# Designing a small binder for a Mycoplasma phosphoesterase

Target, a phosphoesterase from Mycoplasma (possibly one domain of it): MKKILAISDNHGNKKIVDKILSIEEYDLAIHLGDSEFDSKWANSRFDYAVEGNNDFNGLPLEIKFTFEGLNFLIMHGHTRGIYVHNWDNLPIKIAKQENIDVLIHGHSHIPYIIEKQGVFTSCPGSTTIPRTSDGPTYSVYTIKNRKIYGEIKSIPML

Starting binder, 65 residues: KVELLKVGPNYFSFRLNGDTYSLPNAFAKVFLSPEIRKSIGMSEEEYKELQEQYKKEVYKQLYLR

In silico complex, binder last:
């Protein structure tokens, strides 16, 4: 059983990122963009990190990798047009078109997990600027026997 | 067929016709816009059933706290 920690859209709040990294157990850490820090900051904390639309750090726009027998595609999503009006369908379409098992993205600040049509798609939400009244979030995914499960984690409002 | 799986602090999860969704609790407060229901293929009967399951679970959690 392997765990992935996903953080996105912290928009300059590195303290919350470091807090989450210190309290969670994970085998892989990913950042889905809009950190607003340089690549050195991101690469020292995350195994994979992508560039968001508010970043000027030269990180990859998209990353494909294989982990625990699953094919992943991660991106911020702005370059593919993923946003608040299509988060529930466009990521599924992209993952199916590119033969991806798991697509994780940022940008919308809307946390969700969908498993549909043989693909798993998700957004961790924003640690800092949530777009739902539920508050700031991140996500953890668990892989066992090539099956992925996810959980949206809340950050207590201070 | 629709089945509520979980109501968490920030999201709720349900199964609809074999597919699994975890969506923000904020979407349950006005309870799934017509556009979202159409997009995921939820019938009016499934919508009403999920609403009732959600309300029951929320009240149960309030009294178990």
């Amino acid at each position: 059983m392997k765990k992935i920690l996903a953080i996105s859209d912290n928009h300059g709040n590195k303290k919350i990122v470091d807090k989450i990294l210190s309290i969670e157990e994970y085998d892989l850490a990913i950042h889905l963009g809009d950190s607003e820090f340089d690549s050195k900051w991101a690469n020292s904390r995350f195994d994979y990190a992508v560039e968001g639309n508010n970043d000027f750090n030269g990180l990859p726009l998209e990353i494909k990798f294989t982990f625990e027998g699953l094919n992943f595609l991660i991106m911020h999503g702005h370059t593919r047009g993923i946003y608040v009006h299509n988060w529930d369908n466009l990521p599924i379409k992209i993952a199916k078109q590119e033969n991806i098992d798991v697509l994780i993205h940022g940008h919308s600040h809307i946390p969700y997990i969908i498993e549909k049509q043989g693909v798993f798609t998700s957004c961790p939400g924003s640690t800092t600027i949530p777009r739902t009244s539920d508050g700031p979030t991140y996500s953890v995914y668990t892989i066992k026997n090539r099956k992925i499960y996810g959980e949206i984690k809340s950050i207590p409002m201070l | 067929k629709v089945e509520l799986l979980k109501v968490g602090p920030n999201y709720f999860s349900f199964r609809l016709n074999g597919d699994t969704y975890s969506l923000p609790n904020a979407f349950a407060k006005v309870f799934l816009s017509p556009e979202i229901r159409k997009s995921i293929g939820m019938s009016e009967e499934e919508y009403k059933e999920l609403q009732e399951q959600y309300k029951k679970e929320v009240y149960k959690q309030l009294y178990l706290r």

Nobody has measured how tightly any of these proteins bind; the structures and the stronger-or-weaker verdicts alike are computed predictions.

Where does the binder sit? Its third strand, residues 19 to 24, lies along the target strand running from Tyr112 to Lys116. Binder Thr20 and Ser22 pair with target Glu115 and Ile113 through backbone hydrogen bonds on both sides. Around this core, binder Leu23 and Phe27 meet target Trp87, binder Asn25 and Ala26 hold target Asp134 through their backbones, and binder Asn10 reaches target Ser154. Binder Ser39, on a helix, hydrogen-bonds to target Asp88.

Each candidate below carries its mutations on the template, the best design so far. What would you predict for each?

## 1. D19P and Y21T

Problem: Binder Asp19 rests against target Lys116. Two positions along the strand, Tyr21 covers target Ile114 and hydrogen-bonds to Lys116. What happens with proline at 19 and threonine at 21?

Solution: The candidate is expected to be a much weaker binder, so the template stays. The model finds no dependable placement for either new residue. Proline is a poor fit within a strand and threonine is far smaller than tyrosine, which may explain the drop, but the pair does not separate them.

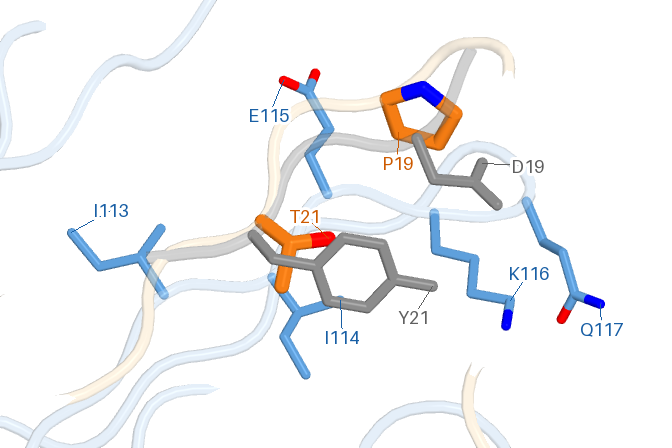
Mutations Y21T and D19P, laid onto the earlier design's pose, with the old side chains gray, the new ones orange and target residues including Ile114 and Lys116 blue. Dashes in these pictures mark polar contacts in a single prediction; only those that persist from model to model count as bonds in the text.

## 2. D19N and A26S

Problem: Asp19 returns, still beside target Lys116, and now becomes asparagine. Ala26, whose backbone hydrogen-bonds to target Asp134, becomes serine. Does either polar swap matter?

Solution: Expected binding is about the same, and the template is kept. Asn19 still touches Lys116, while Ser26 keeps the backbone bond and adds a second hydrogen bond to Asp134. Asn10 also gains a bond to the backbone of target Ile152, but Tyr21 loses its bond to Lys116 and Pro24 its contact with Thr132. Gains and losses may simply offset.

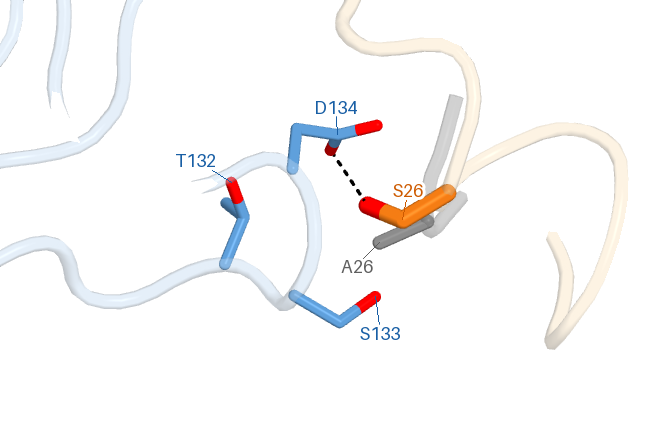
Mutation A26S beside target Thr132, Ser133 and Asp134.

## 3. P9Y, T20W and N25K

Problem: Pro9 only grazes target Ser154. Thr20 pairs backbone to backbone with target Glu115, and Asn25 uses its backbone to hold target Asp134. Can these positions take tyrosine, tryptophan and lysine?

Solution: This candidate, too, is expected to be a much weaker binder, and none of its mutations is carried forward. None of the three new residues has a placement worth reading. Two large aromatic rings added at once may crowd the interface, though no single mutation can be blamed.

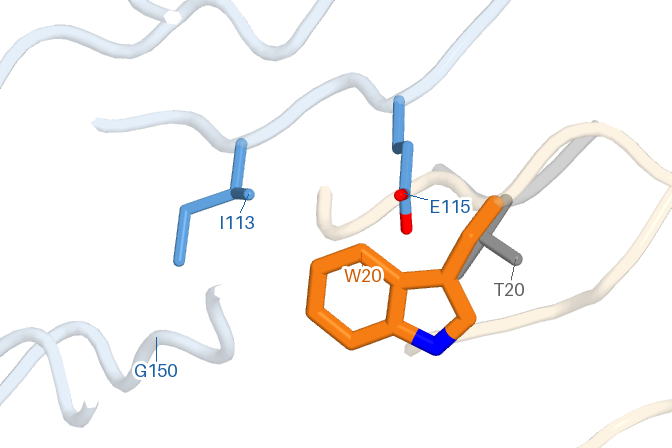
Mutation T20W near target Ile113, Glu115 and Gly150.

## 4. K6R and A26R

Problem: Lys6 comes only marginally near target Glu151, and Ala26 holds target Asp134 through its backbone. Both become arginine. Is extra positive charge near two acidic residues useful?

Solution: A much weaker binder is expected, and the template does not change. Neither arginine is placed reliably. Position 6 keeps its charge, whereas position 26 goes from a tiny side chain to a long one, so bulk there is a reasonable suspect, not a proven one.

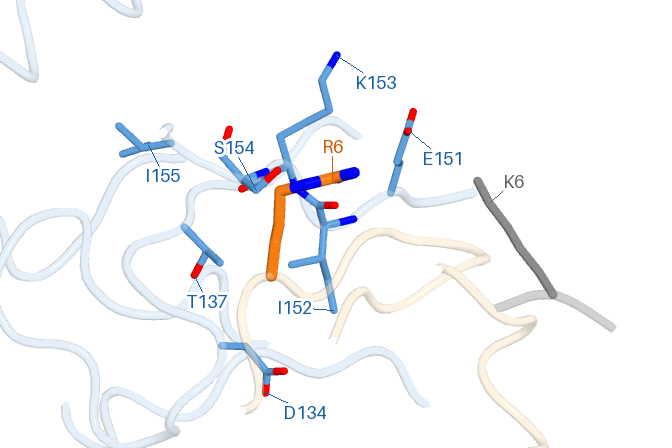
Mutation K6R, laid onto the earlier design's pose, near target residues including Glu151 and Lys153.

## 5. N10S and Y21M

Problem: Asn10 touches target Asp134, Thr137 and Ser154, with a hydrogen bond to the last. Tyr21 covers target Ile114 and bonds to Lys116. What if they become serine and methionine?

Solution: Weaker binding is expected, though the fall is less severe than in the previous candidate. The template stands. The new contacts cannot be read with any trust. Methionine lacks tyrosine's aromatic ring, a plausible part of the loss, but N10S changes alongside it.

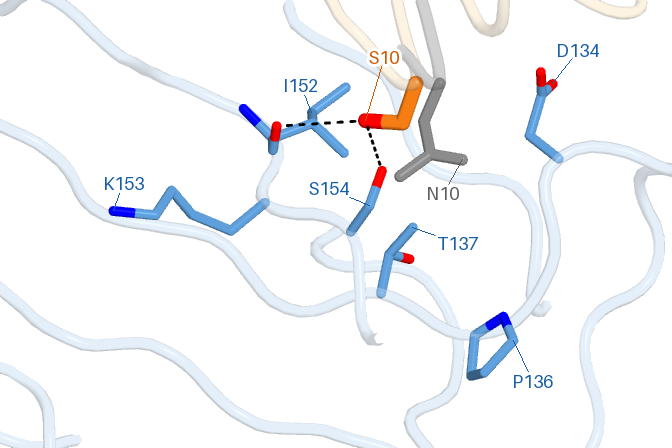
Mutation N10S among target residues including Asp134, Thr137 and Ser154.

## 6. N25P and K29G

Problem: Asn25 holds target Asp134 with a backbone hydrogen bond. Lys29 has no lasting contact with the target. How does the loop fare with proline at 25 and glycine at 29?

Solution: No real change in binding is expected, and the template remains as it was. Pro25 now rests against Asp134 instead of hydrogen-bonding to it, Gly29 still touches nothing steadily, and Phe27 loses its contact with target Trp87. The new contact at Asp134 may partly repay what is lost.

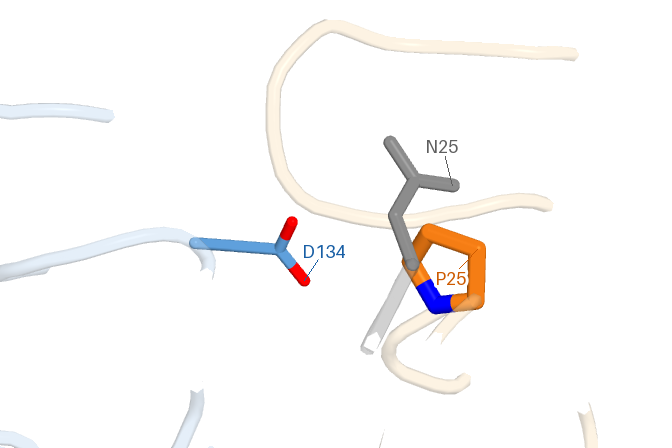
Mutation N25P beside target Asp134.

## 7. K6L, L23A and P24D

Problem: Lys6 sits at the margin near target Glu151. Leu23 lies against target Trp87, and Pro24 against target Pro111 and Thr132. Now they become leucine, alanine and aspartate. Which contacts survive?

Solution: None can be read reliably, and the candidate is expected to be a much weaker binder. It is set aside. L23A and P24D both cut nonpolar surface where the target offers Trp87 and Pro111, a likely cost, though K6L may contribute as well.

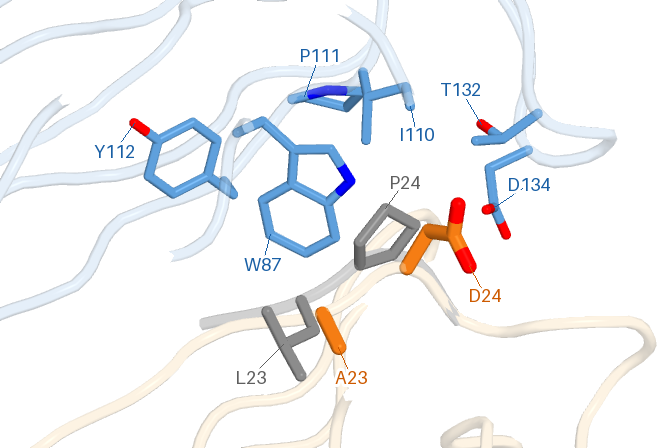
Mutations P24D and L23A, laid onto the earlier design's pose, near target residues including Trp87, Pro111 and Thr132.

## 8. T20I and F31E

Problem: Thr20 contributes its backbone pairing with target Glu115. Phe31, in a loop, has no steady target contact. What do isoleucine and glutamate bring?

Solution: The candidate is expected to be a stronger binder, so T20I and F31E join the template. Ile20 keeps the backbone pairing and its side chain now also touches Glu115, while Glu31 just reaches target Ser133. On the helix, Ile36 gains Trp87 and Asp88, and Ile40 gains Asp88; Tyr21 loses its bond to Lys116. The larger side chain at 20 may help, but the two mutations are not tested apart.

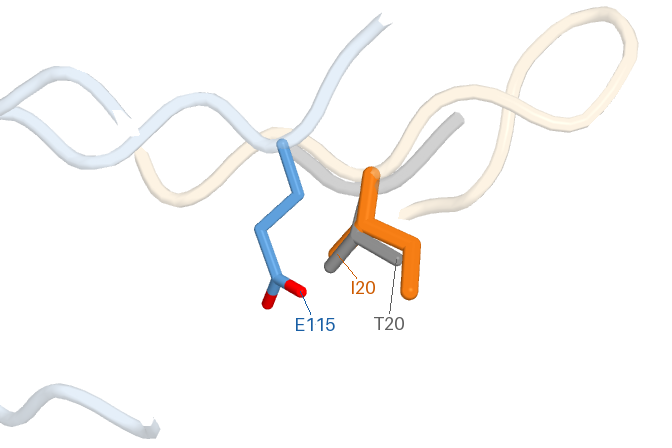
Mutation T20I beside target Glu115.

## 9. A26S and I36F

Problem: Ala26 still holds target Asp134 through its backbone, and Ile36 touches target Trp87 and Asp88. Would serine and phenylalanine improve on them?

Solution: On this template, the pair is expected to make a weaker binder, and neither mutation is kept. Yet Ser26 adds its side-chain bond to Asp134, Phe36 keeps both contacts, and Pro24 trades Thr132 for Asp134. The cost may lie elsewhere: Asn10 loses Ile152 and Phe27 loses Thr132.

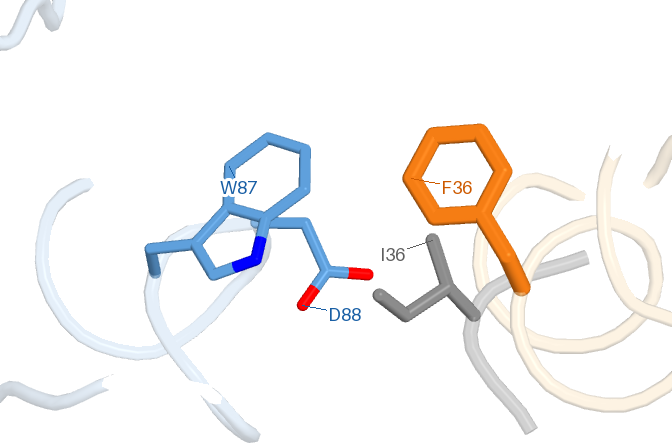
Mutation I36F against target Trp87 and Asp88.

## 10. A26S and A28K

Problem: The same serine is tried at position 26, where alanine's backbone bonds to target Asp134. This time its partner is lysine at 28, replacing an alanine with no steady target contact. Does the partner matter?

Solution: A much weaker binder is expected, and the template is unchanged. The model no longer places either residue dependably. Since A26S keeps its contacts in two earlier candidates, the long, charged lysine is the likelier culprit, but the contacts themselves do not explain the fall.

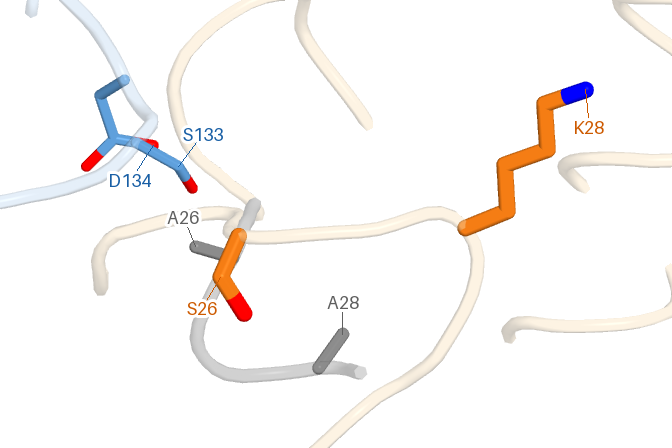
Mutations A26S and A28K near target Ser133 and Asp134.

## 11. N10T and I36F

Problem: In the current template, Asn10 touches target Ile152 and hydrogen-bonds to Ser154, while Ile36 meets target Trp87 and Asp88. What if they become threonine and phenylalanine?

Solution: Weaker binding is expected, so both mutations are dropped. Thr10 touches Ile152 and Ser154 and bonds to the backbone of Ser154; Phe36 matches the old contacts, and Tyr21 regains its bond to Lys116. But Phe27 loses Ile110 and Thr132, and Ser39 loses a bond to target Asn89. Phe27's weakened hold is a possible reason.

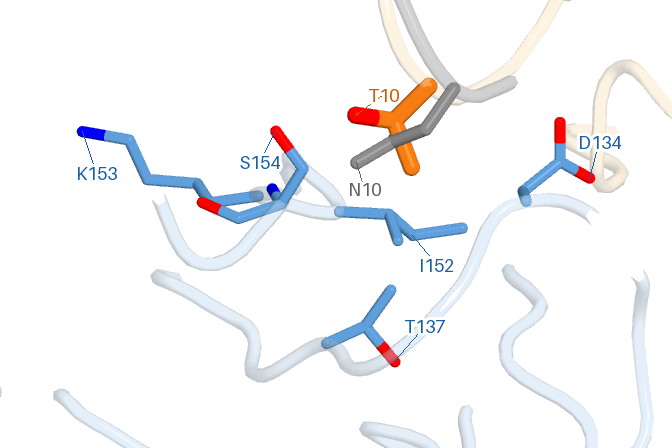
Mutation N10T among target residues including Ile152 and Ser154.

## 12. I20N, P24F and N25R

Problem: Ile20 pairs with and touches target Glu115, Pro24 meets target Pro111 and Thr132, and Asn25's backbone holds target Asp134. Can asparagine, phenylalanine and arginine take over?

Solution: The template survives again, because this candidate is expected to be a much weaker binder. No new contact is trustworthy. Phenylalanine and arginine are both much bulkier than what they replace, which may disturb the turn after the strand, but three mutations together leave the cause open.

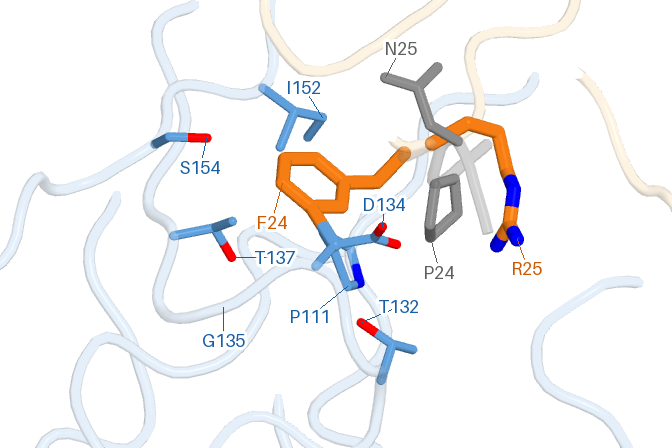
Mutations P24F and N25R near target residues including Pro111, Thr132 and Asp134.

## 13. F27L and E31Q

Problem: Phe27 touches target Trp87, Ile110 and Thr132. Glu31 just reaches target Ser133. Will leucine and glutamine do the same work?

Solution: Apparently not: a much weaker binder is expected, without a reliable placement for either residue. The template stays. Leucine is nonpolar but has no aromatic ring to set against Trp87, which is the likelier loss, though E31Q also removes a charge.

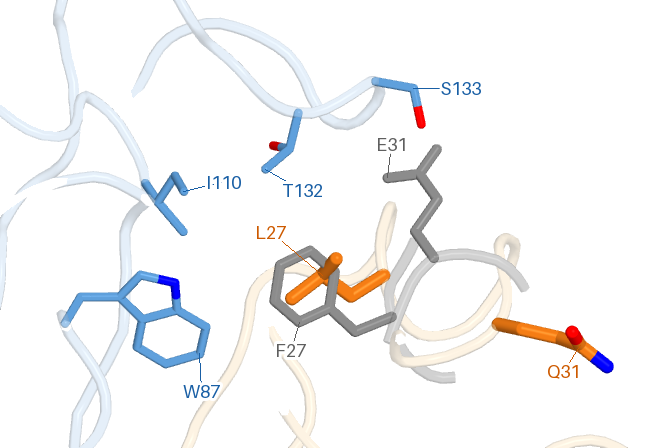
Mutations F27L and E31Q, laid onto the earlier design's pose, near target Trp87, Ile110, Thr132 and Ser133.

## 14. A26L and S39N

Problem: Ala26 holds target Asp134 by its backbone, and Ser39 hydrogen-bonds to target Asp88 and Asn89. How well do leucine and asparagine replace them?

Solution: Much weaker binding is expected, and the template is retained. Leu26 does keep the backbone bond, and Asn39 keeps Asp88 but loses Asn89. Asn10 loses Ile152, Phe27 loses Thr132 and Ile36 loses Asp88. A bulky nonpolar side chain suits the charged Asp134 poorly, though these losses may not account for the whole drop.

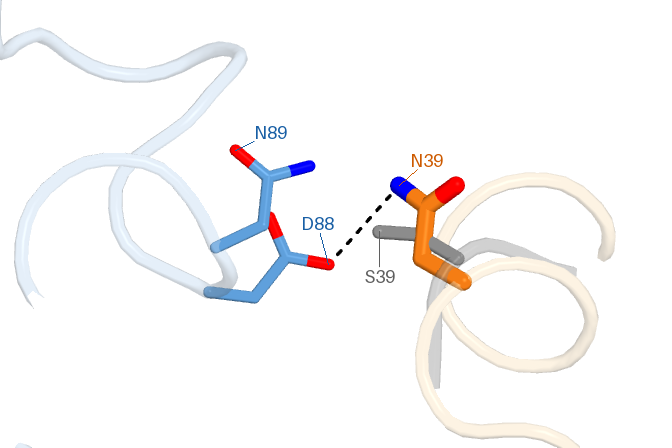
Mutation S39N beside target Asp88 and Asn89.

## 15. N10Y, L23S and P24L

Problem: Asn10 touches target Ile152 and bonds to Ser154, Leu23 covers target Trp87, and Pro24 meets target Pro111 and Thr132. Now try tyrosine, serine and leucine.

Solution: This is expected to be a much weaker binder, and nothing carries over. The new residues have no clear placement. Serine is small and polar where Trp87 had a nonpolar partner, a plausible loss that the other two mutations keep from being certain.

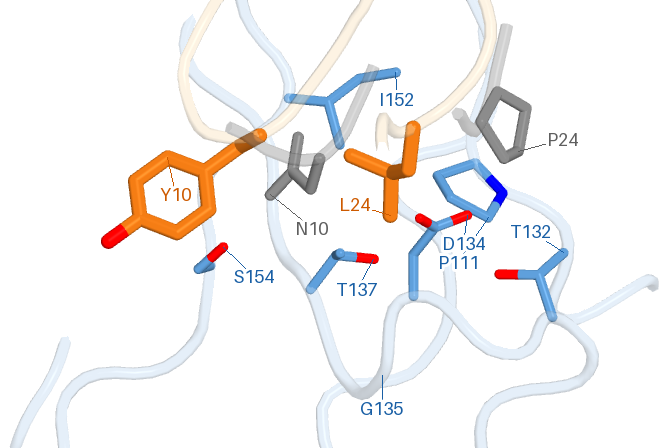
Mutations N10Y and P24L, laid onto the earlier design's pose, near target residues including Pro111, Thr132, Ile152 and Ser154.

## 16. N10T and L16F

Problem: Threonine returns at position 10, where asparagine touches target Ile152 and bonds to Ser154. Its partner is now phenylalanine at 16, replacing a leucine with no steady target contact. Does the new pairing change the verdict?

Solution: It does. A stronger binder is expected, and N10T and L16F enter the template. Thr10 touches Ile152 and Ser154, while Phe16 still has no lasting target contact. These contacts barely explain the gain; Phe16 may act within the binder itself.

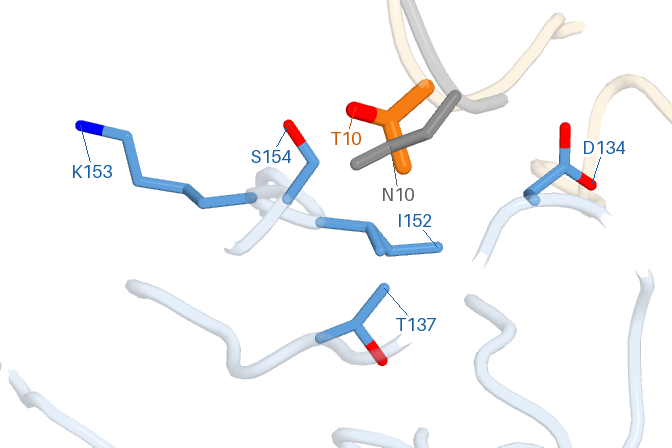
Mutation N10T among target residues including Ile152, Lys153 and Ser154.

## 17. A26S, V30G and I36F

Problem: Serine at 26, by target Asp134, and phenylalanine at 36, by target Trp87 and Asp88, come back together. Glycine joins them at 30, replacing a valine with no steady target contact. What now?

Solution: On this newer template, the trio is expected to give a stronger binder, and all three mutations are kept. Ser26 again adds its side-chain bond to Asp134, and Phe36 holds both old contacts. Pro24 swaps Thr132 for Asp134, Phe27 loses Ile110, and Ser39 loses Asn89. The extra polar contact at Asp134 may help, but either V30G or the changed template could be what separates this from candidate 9.

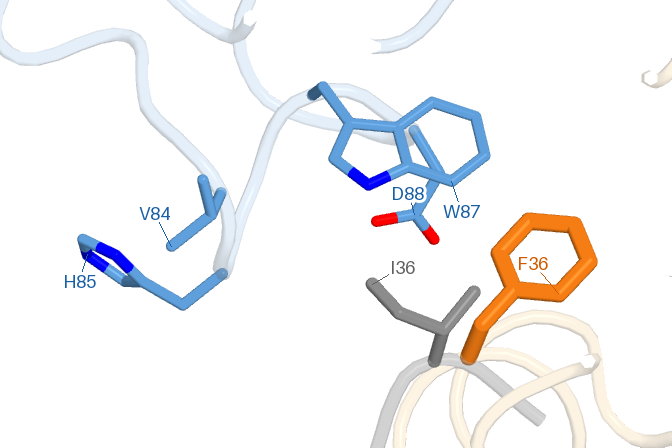
Mutation I36F near target Val84, His85, Trp87 and Asp88.

## 18. I20Y and E31D

Problem: Ile20 pairs with and touches target Glu115, and Glu31 now hydrogen-bonds to target Ser133. What do tyrosine and aspartate do instead?

Solution: The candidate is expected to be a weaker binder, so neither mutation is adopted. Tyr20 keeps the pairing and touches both Ile113 and Glu115, but Asp31 loses Ser133, and Thr10 loses Ile152 and its bond to the backbone of Ser154. Aspartate is shorter than glutamate, which may be why Ser133 slips away.

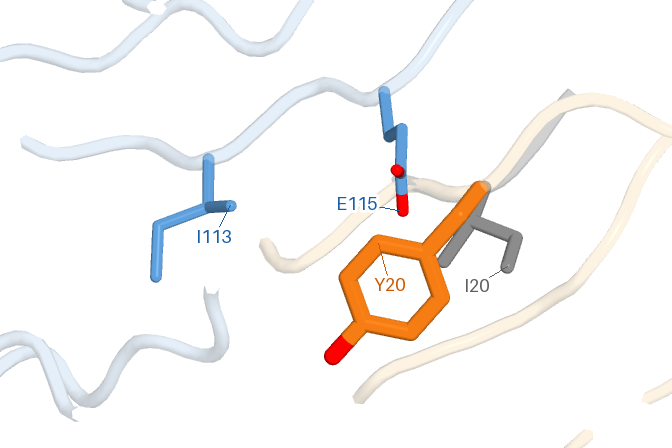
Mutation I20Y beside target Ile113 and Glu115.

## The final design

The best design is the template from candidate 17, carrying N10T, L16F, T20I, A26S, V30G, F31E and I36F. It is expected to be a much stronger binder than the starting design, and its modelled interface is well defined.

Final binder: KVELLKVGPTYFSFRFNGDIYSLPNSFAKGELSPEFRKSIGMSEEEYKELQEQYKKEVYKQLYLR

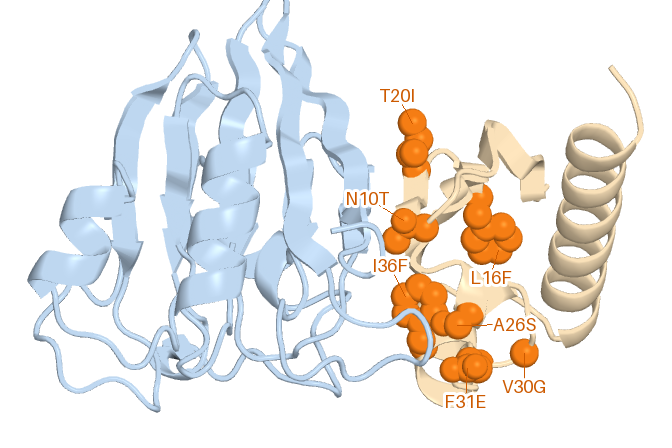
The whole final complex, with the target pale blue, the binder pale orange and the side chains that differ from the start shown as orange spheres.

## What this target wants from a binder

The predictions favor a strand that pairs with target Ile113 and Glu115 through the backbones of binder residues 22 and 20. At 20, isoleucine does best; tryptophan, asparagine and tyrosine all appear in weaker candidates, always with other mutations.

Around target Trp87, the predictions favor nonpolar side chains: leucine at 23 and phenylalanine at 27. Small replacements at 23, and leucine at 27, coincide with large losses. Phenylalanine at 36 also fits, but only the later template rewards it. Tyrosine at 21, over Ile114, is worth keeping, since both candidates that replace it do worse.

Near target Asp134, a small residue is favored at 26. Serine adds a hydrogen bond, though its results depend on its partners, while arginine and leucine there accompany large losses. Proline is the safest choice tried at 24. At 25, proline is tolerated, but lysine and arginine appear only in much weaker candidates, so positive charge near Asp134 is no guarantee of success.

At the edges, threonine at 10 can serve Ile152 and Ser154, and glutamate at 31 can reach Ser133. Most mutations here are tested in company, so these are leanings to test one at a time, not rules.